The target was the addiction module component from Chitinophaga, possibly a single domain of it: MKTEELASKIIVQLKDAKDDGAVEALLDASLKEMEISKISLRQLEERLEEVSPLEVDSVQWMNLRYSRIYLRDQEELQEI

The starting binder was a nanobody, numbered sequentially along its chain rather than by an antibody scheme: EVQLVESGGGLVQAGGSLRLSCVASGIDDGLTLAAWYRQPPGNERDWVATISRNGAVYADSVKGRFTVSRDNAKNTLYLQMNSLEPEDTATYYCWDVDNNIWGQGTLVTVSS

The predicted pose of the binder on its target:
């Protein structure tokens, strides 16, 4: 799976996730896919940061924001 | 209790078509944010397609051949698979993302 394919999947999923638990479940599944495809957390984070706050509602924005926080926590664990 | 049950798998020749179903029971609004995954024999579980209120997205390997859809009245998720290839052979799983529930899977075998 290529980075753009993964990012497109994740952005659609995150926009409709109902709560932080759903966001975490989506990202945990994606982290496994990223490991197999050798996609870095930084590559995914960069694509998530490209989503304009003008293109999403407040719930969708909070899901995207939480996703970036969650990914950064996972990145710190990998760097240790 | 809430359960997802996949069906519609079977043996089909290359170039053929198959439609998989995933029925959510025990919940009236299941499968609102949902996905199909597949696990080829001896391999990892791979993402196939996701459907949400905002549309559907597909893995590059299945774009143009597979279509995901949802029937709200039947609480059922579908995967229409056309132009099947032997590489599509796998156990197919549905996932209700918001409720974090997986089905038990349905086997699709594509023969050449």
């Amino acid at each position: 799976m290529k980075t753009e394919e993964l990012a497109s999947k994740i952005i659609v999923q995150l926009k409709d996730a109902k709560d932080d638990g759903a966001v975490e479940a989506l990202l945990d599944a994606s982290l496994k896919e990223m490991e197999i495809s050798k996609i870095s957390l930084r590559q995914l984070e960069e694509r998530l940061e490209e989503v304009s706050p003008l293109e999403v509602d407040s719930v969708q924005w909070m899901n995207l924001r939480y996703s970036r926080i969650y990914l950064r926590d996972q990145e710190e664990l990998q760097e240790i | 209790e809430v359960q997802l049950v996949e069906s519609g798998g079977g043996l089909v020749q290359a170039g053929g078509s198959l439609r998989l179903s995933c029925v959510a029971s025990g919940i009236d609004d299941g499968l609102t944010l949902a996905a199909w995954y597949r696990q080829p024999p001896g391999n990892e579980r791979d993402w196939v397609a996701t459907i949400s209120r905002n549309g559907a997205v597909y893995a590059d390997s299945v774009k143009g051949r597979f279509t995901v859809s949802r029937d709200n009245a039947k609480n059922t998720l579908y995967l229409q698979m056309n132009s099947l290839e032997p590489e599509d052979t796998a156990t197919y799983y549905c996932w209700d993302v918001d409720n974090n529930i997986w089905g038990q899977g349905t086997l699709v075998t594509v023969s050449s």

All structures and outcomes here were computed, so a higher or lower rank reflects a predicted interface and not a measured affinity.

The first mutant carried N54H in the binder's CDR2, and the modelled interface improved. N54 had hydrogen-bonded to target D16; histidine kept that bond and also laid its ring against the aspartate, which may account for the gain. The pose shifted, and binder N99 lost its hydrogen bond to target K18. This mutant became the baseline.

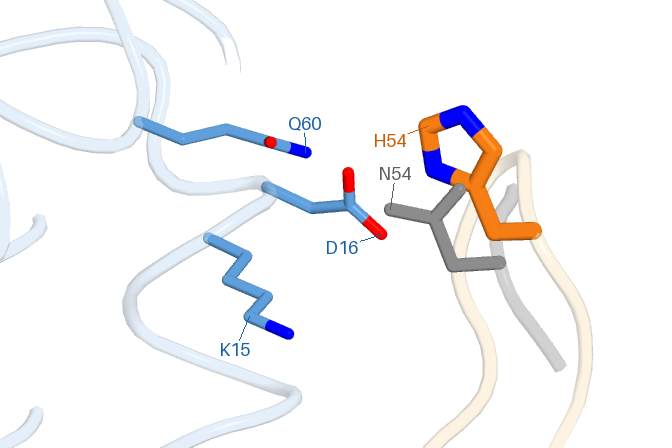
N54H near target K15, D16 and Q60, with the old side chain in gray, the new one in orange and target residues in blue. Dashes in these pictures mark polar contacts in a single prediction; the discussion ignores those that don't recur across predictions.

R53M, next door in CDR2, ranked lower. Both arginine and methionine only grazed target D16, though the pose moved. Losing a positive charge near an aspartate could have mattered, but the direct contacts did not explain the drop.

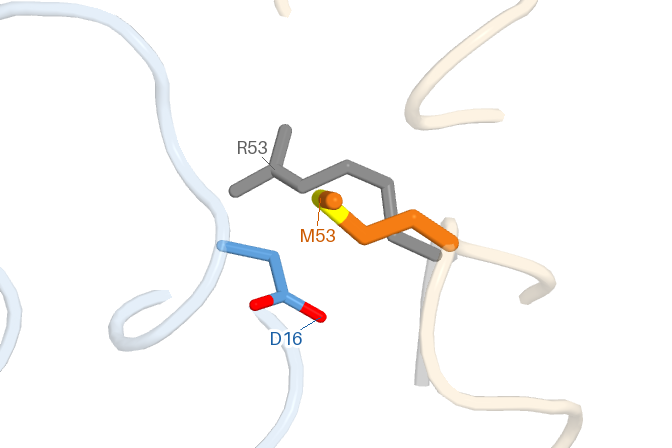
R53M beside target D16.

With R53S at the same position, the modelled interface deteriorated. Serine, short and uncharged, gave up the arginine's marginal touch on target D16 and found no stable partner of its own. R53 stayed.

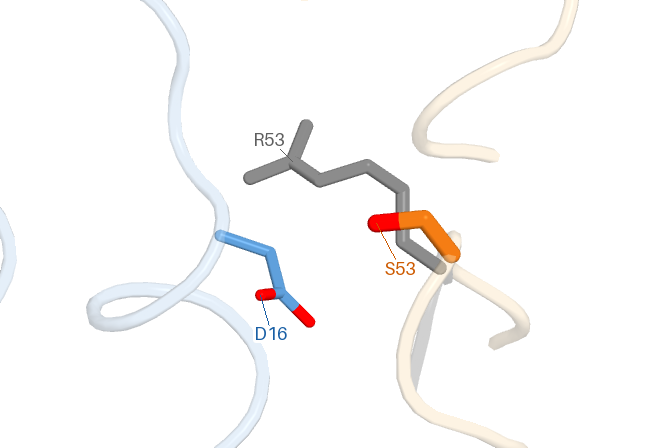
R53S and target D16.

T50D, also in CDR2, ranked below the baseline. Threonine had rested against target Q13 and hydrogen-bonded to it. The aspartate appeared in a different pose altogether, hydrogen-bonding to target W61, forming a salt bridge with R65 and packing against both. Those contacts looked reasonable individually, but they belonged to a less favored arrangement.

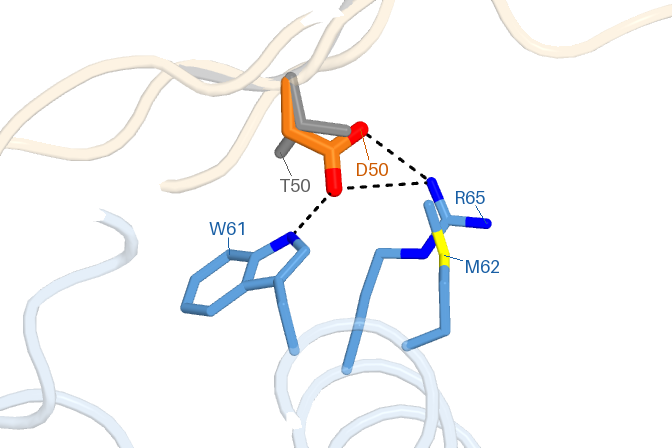
T50D with target W61, M62 and R65, the old binder laid onto the new pose.

Putting leucine there, T50L, made the modelled interface deteriorate sharply. No pose could be predicted with confidence, so there were no new contacts to read. Leucine is bulkier than threonine and lacks a hydroxyl to offer target Q13, and either difference could have contributed.

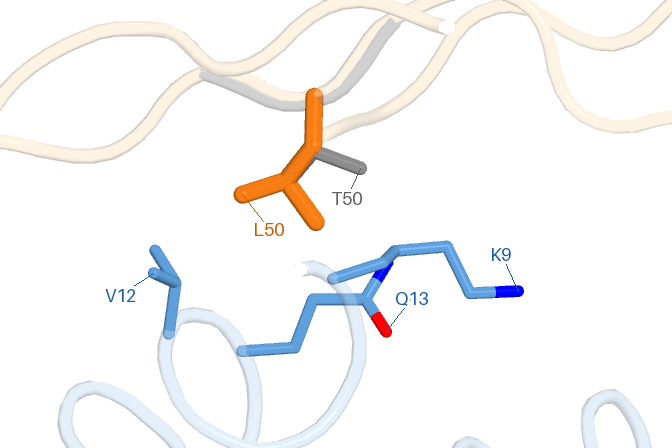
T50L laid onto the earlier design's pose, near target K9, V12 and Q13.

The CDR2 substitution R53Y ranked far lower. Arginine had only brushed target D16, yet with tyrosine the complex had no reliable placement. A rigid aromatic ring may have been hard to accommodate in this loop, although the contacts could not establish that.

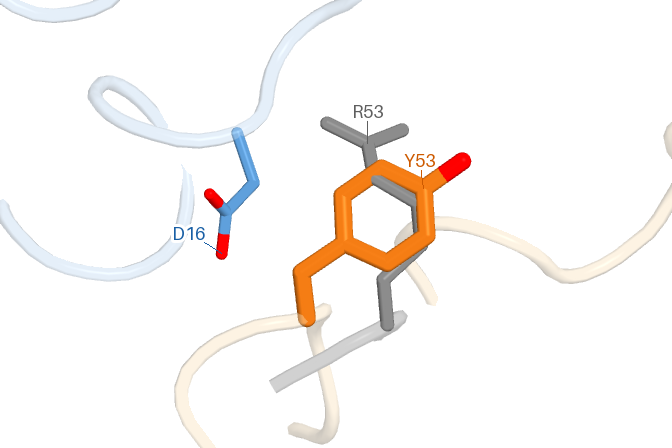
R53Y next to target D16.

In CDR3, D98H left the ranking essentially unchanged. Aspartate had packed against target K18 and hydrogen-bonded to its backbone. Histidine did both and added a bond to the backbone of target D16, but that brought no net benefit, and the baseline kept D98.

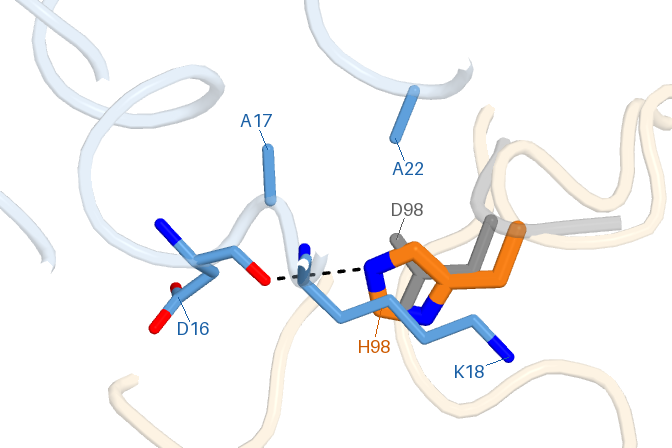
D98H among target D16, A17, K18 and A22.

D98N, at the same site, improved the modelled interface greatly. Where aspartate had bonded only to the backbone of target K18, asparagine bonded to the backbones of D16 and K18 and packed against A17 as well as K18. An amide can donate hydrogen bonds to backbone carbonyls, which a charged carboxylate cannot. Histidine had reached both backbones too, so the compact shape of asparagine probably mattered as well.

The pose shifted, and other binder residues gained contacts: L33 packed against target Q13, the R53 backbone bonded to D16, and N99 recovered its bond to K18. The baseline now carried N54H and D98N.

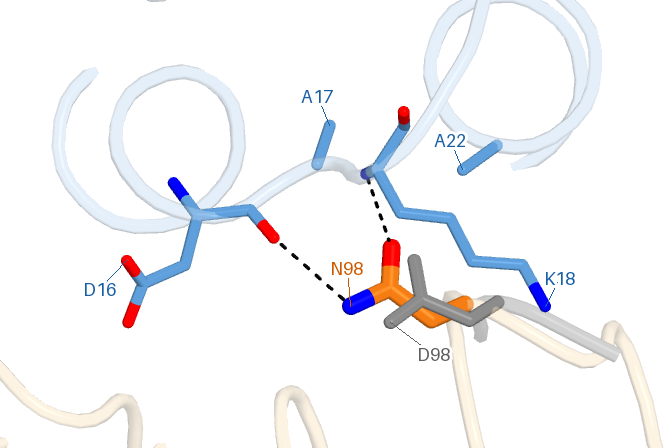
D98N with target D16, A17, K18 and A22.

H54Q in CDR2 ranked about level with this baseline. Glutamine gave up the histidine's hydrogen bond to target D16 and leaned against K15 instead. That bond was evidently replaceable, but the exchange offered no advantage, and H54 was retained.

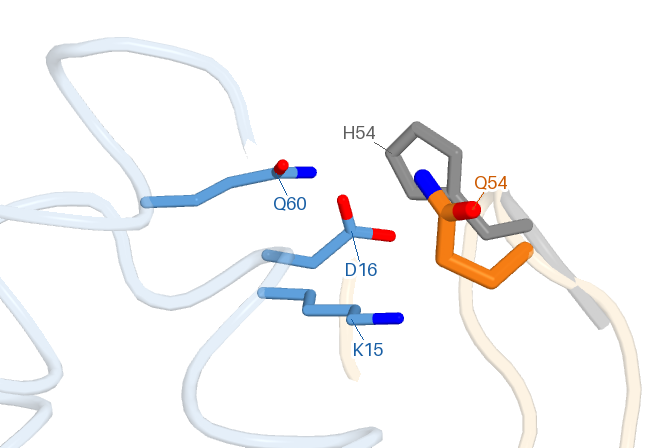
H54Q near target K15, D16 and Q60.

R53S, now on the baseline containing N98, made no appreciable difference to the modelled interface. Here R53 packed against target D16, formed a salt bridge with it and bonded to it through the main chain. Serine kept the main-chain bond and made another hydrogen bond to D16, apparently enough to compensate. A substitution that had been costly earlier was thus tolerated once the pose had shifted, though it was not adopted.

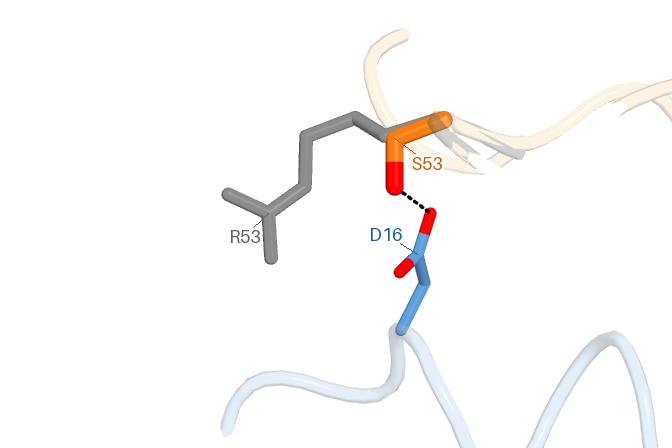
R53S alongside target D16.

The CDR3 mutant N98L ranked much lower. The asparagine's bonds to the backbones of target D16 and K18 gave way to a complex with no dependable pose. Leucine is close to asparagine in size but its side chain cannot hydrogen-bond, suggesting that this stretch of target backbone needed a polar partner.

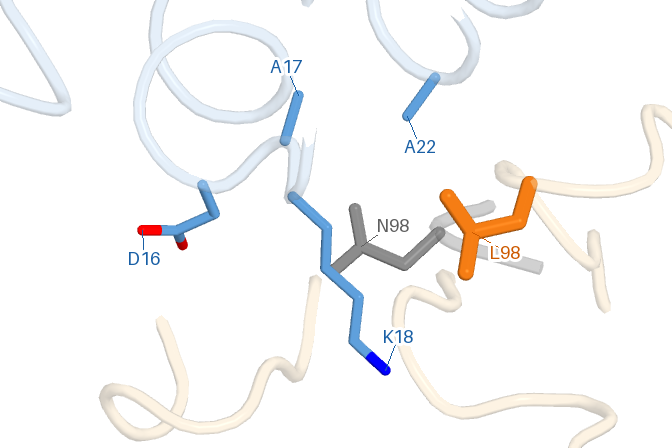
N98L beside target D16, A17, K18 and A22.

With V57F in CDR2, the modelled interface deteriorated badly. Valine had touched only target V12, whereas phenylalanine spread across S8, K9 and V12. Binder T50 gained a hydrogen bond to target Q13, but framework Y37 lost its bond to target E33. The larger ring may have enlarged one contact at the expense of the fit elsewhere.

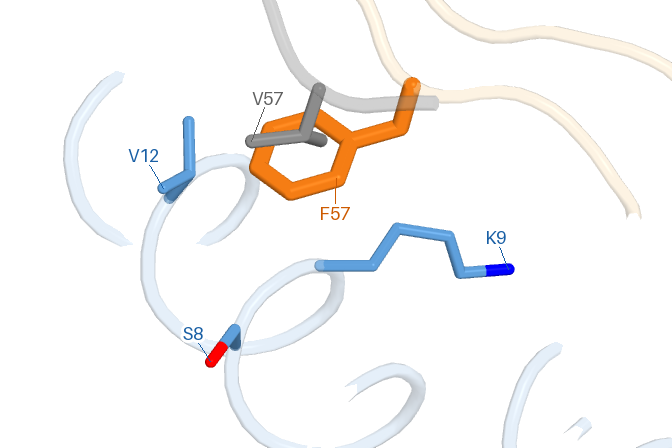
V57F against target S8, K9 and V12.

N100Y in CDR3 also fell far down the ranking. Asparagine had sat against target A25; tyrosine instead packed against G21 and A22 and hydrogen-bonded to D19. Binder T50 gained a bond to target Q13 and V97 touched A22, while the bonds from Y37 to target E33 and from N99 to K18 disappeared. As with V57F, a new aromatic seemed to have disturbed contacts worth more than those it made.

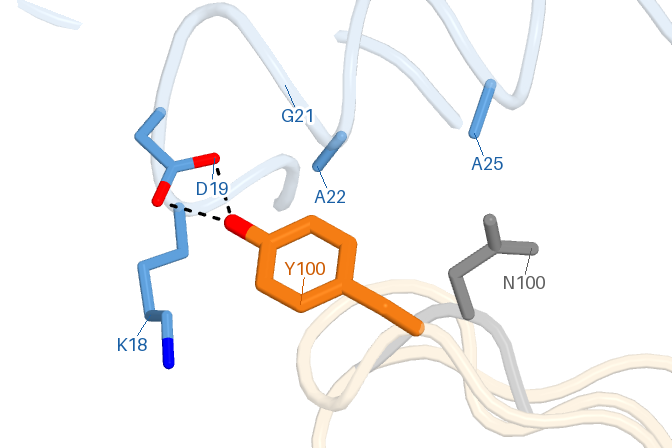
N100Y near target K18, D19, G21, A22 and A25.

H54K, back in CDR2, ranked far below the baseline. Histidine had hydrogen-bonded to target D16, and lysine might have seemed a natural partner for that acid, but the prediction did not settle on a trustworthy pose. Since glutamine had managed without the bond, the long, charged side chain was the likelier problem, perhaps because target K15 lay nearby.

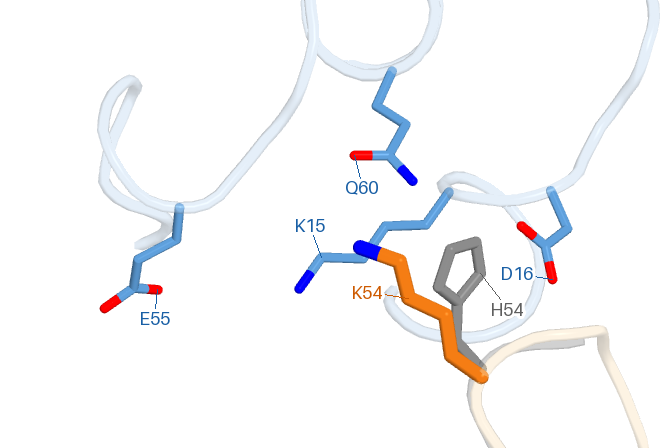
H54K with target K15, D16, E55 and Q60.

The conservative CDR2 substitution T50S caused a large deterioration in the modelled interface. In this baseline, threonine lay only lightly against target K9, V12 and Q13, while serine packed against Q13 and hydrogen-bonded to it. Binder H54 gained packing on target D16, and N100 lost its contact with A25. These changes did not explain so large a fall; threonine's methyl group may have helped hold the local shape.

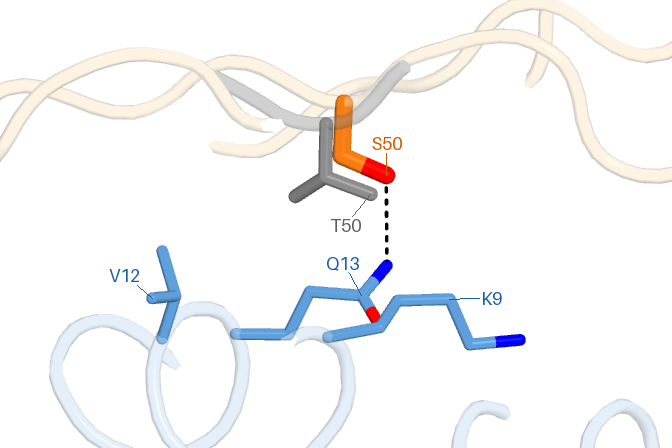
T50S among target K9, V12 and Q13.

T50K ranked much lower too. Threonine's light contacts with target K9, V12 and Q13 were lost to a prediction too uncertain to interpret. Lysine would have brought length and positive charge close to target K9. With aspartate, leucine and serine also ranking lower, the site appeared to favor threonine's particular combination of small size, branching and a hydroxyl.

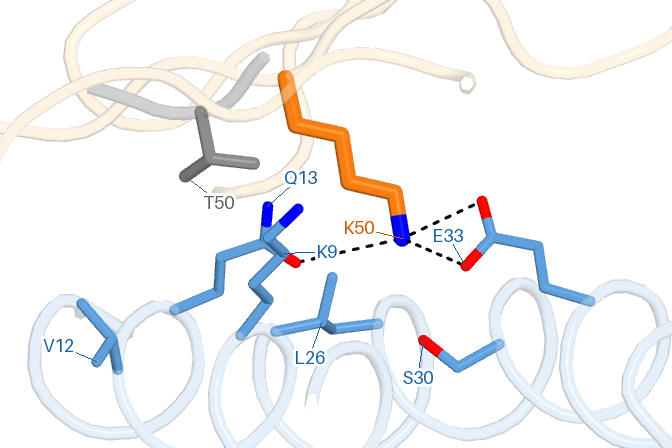
T50K near target K9, V12, Q13, L26, S30 and E33.

V97I in CDR3 improved the modelled interface. Valine had packed against target L26 alone; isoleucine kept that contact and reached Q13 as well, while binder T50 regained its hydrogen bond to Q13. One extra carbon probably filled the space between the two target residues while preserving valine's branched, hydrophobic character. V97I joined N54H and D98N in the baseline.

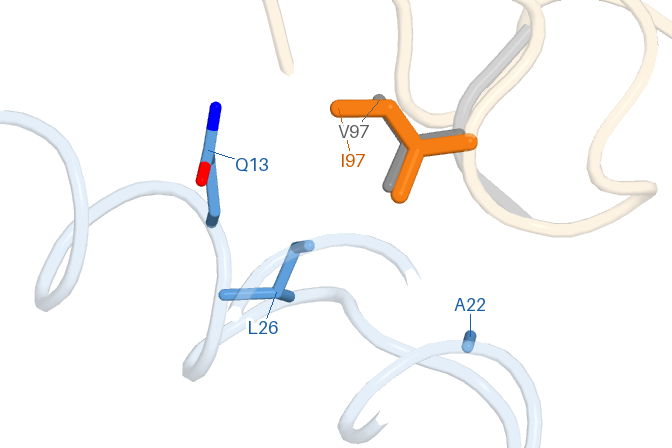
V97I with target Q13, A22 and L26.

Changing that residue to threonine, I97T, sent the mutant far lower in the ranking. Threonine still touched target L26 but no longer reached Q13, and the bond from binder T50 to Q13 went too. A shorter side chain bearing a hydroxyl was presumably a poor match for the leucine surface.

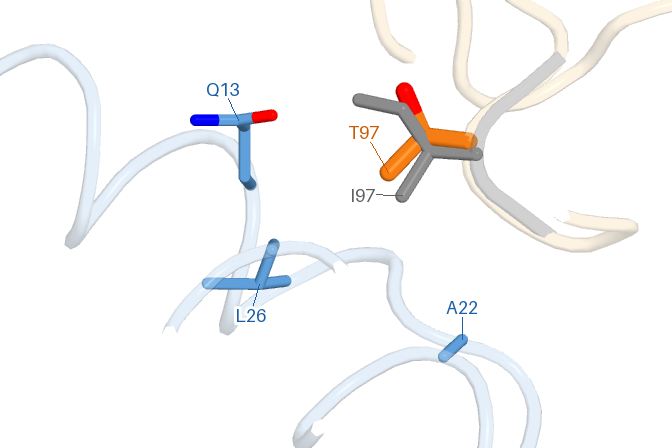
I97T beside target Q13, A22 and L26.

On reverting CDR3 position 98 with N98D, the modelled interface deteriorated steeply. Aspartate kept its packing against target K18 and a bond to that residue's backbone. It lost the bond to the D16 backbone, the contact with A17 and the bond from its own main chain to K18, and binder R53 lost its main-chain bond to D16. The reversal supported the importance of the amide, even with I97 in place.

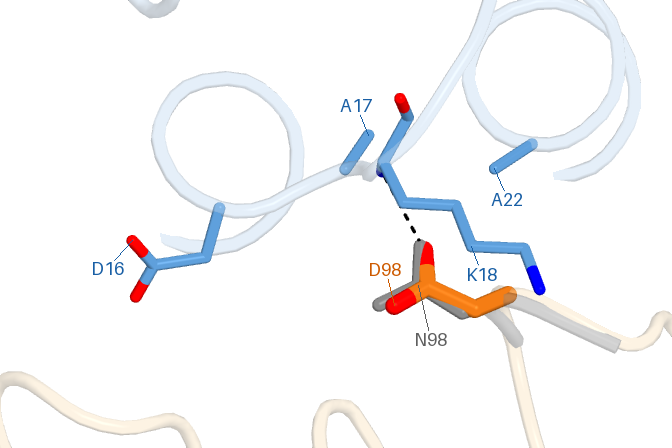
N98D among target D16, A17, K18 and A22.

The best design overall carried N54H, V97I and D98N, ranked far higher than the starting nanobody and had a confidently predicted interface: EVQLVESGGGLVQAGGSLRLSCVASGIDDGLTLAAWYRQPPGNERDWVATISRHGAVYADSVKGRFTVSRDNAKNTLYLQMNSLEPEDTATYYCWDINNNIWGQGTLVTVSS

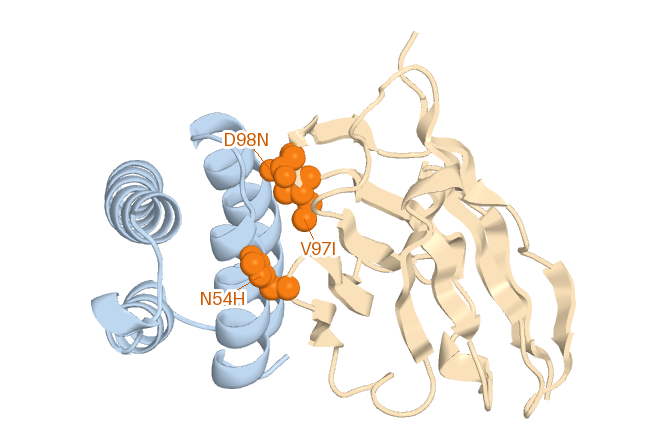
The whole final complex, with the target in pale blue, the binder in pale orange and the side chains that differ from the start as orange spheres.

Taken together, the predictions favored a binder that closely engaged target D16, A17 and K18. The clearest preference was for asparagine at binder position 98, a compact, neutral partner for that stretch of backbone, with N99 also bonding to K18. From CDR2, S52, the R53 main chain and H54 converged on target D16. Histidine or glutamine suited position 54, and arginine was the safest choice at 53, where serine was tolerated only in the later baseline.

On the target's helices, the models favored closely fitted side chains: isoleucine at binder position 97 against Q13 and L26, threonine at 50 against Q13, valine at 57 against V12 and asparagine at 100 against A25. The interface also included binder L33 on target Q13, D16 and A17, W95 on A25, L26 and A29, and framework contacts such as Y37 with E33 and W47 with M1 and K9, although these binder positions were never varied.

The predictions disfavored aromatics at binder positions 53, 57 and 100, methionine at 53, lysine at 54, threonine at 97, leucine or aspartate at 98, and every replacement tried at 50. Extra contacts alone were a poor guide: the substitutions that ranked higher were modest changes in size that kept a residue's existing target partners and extended its fit.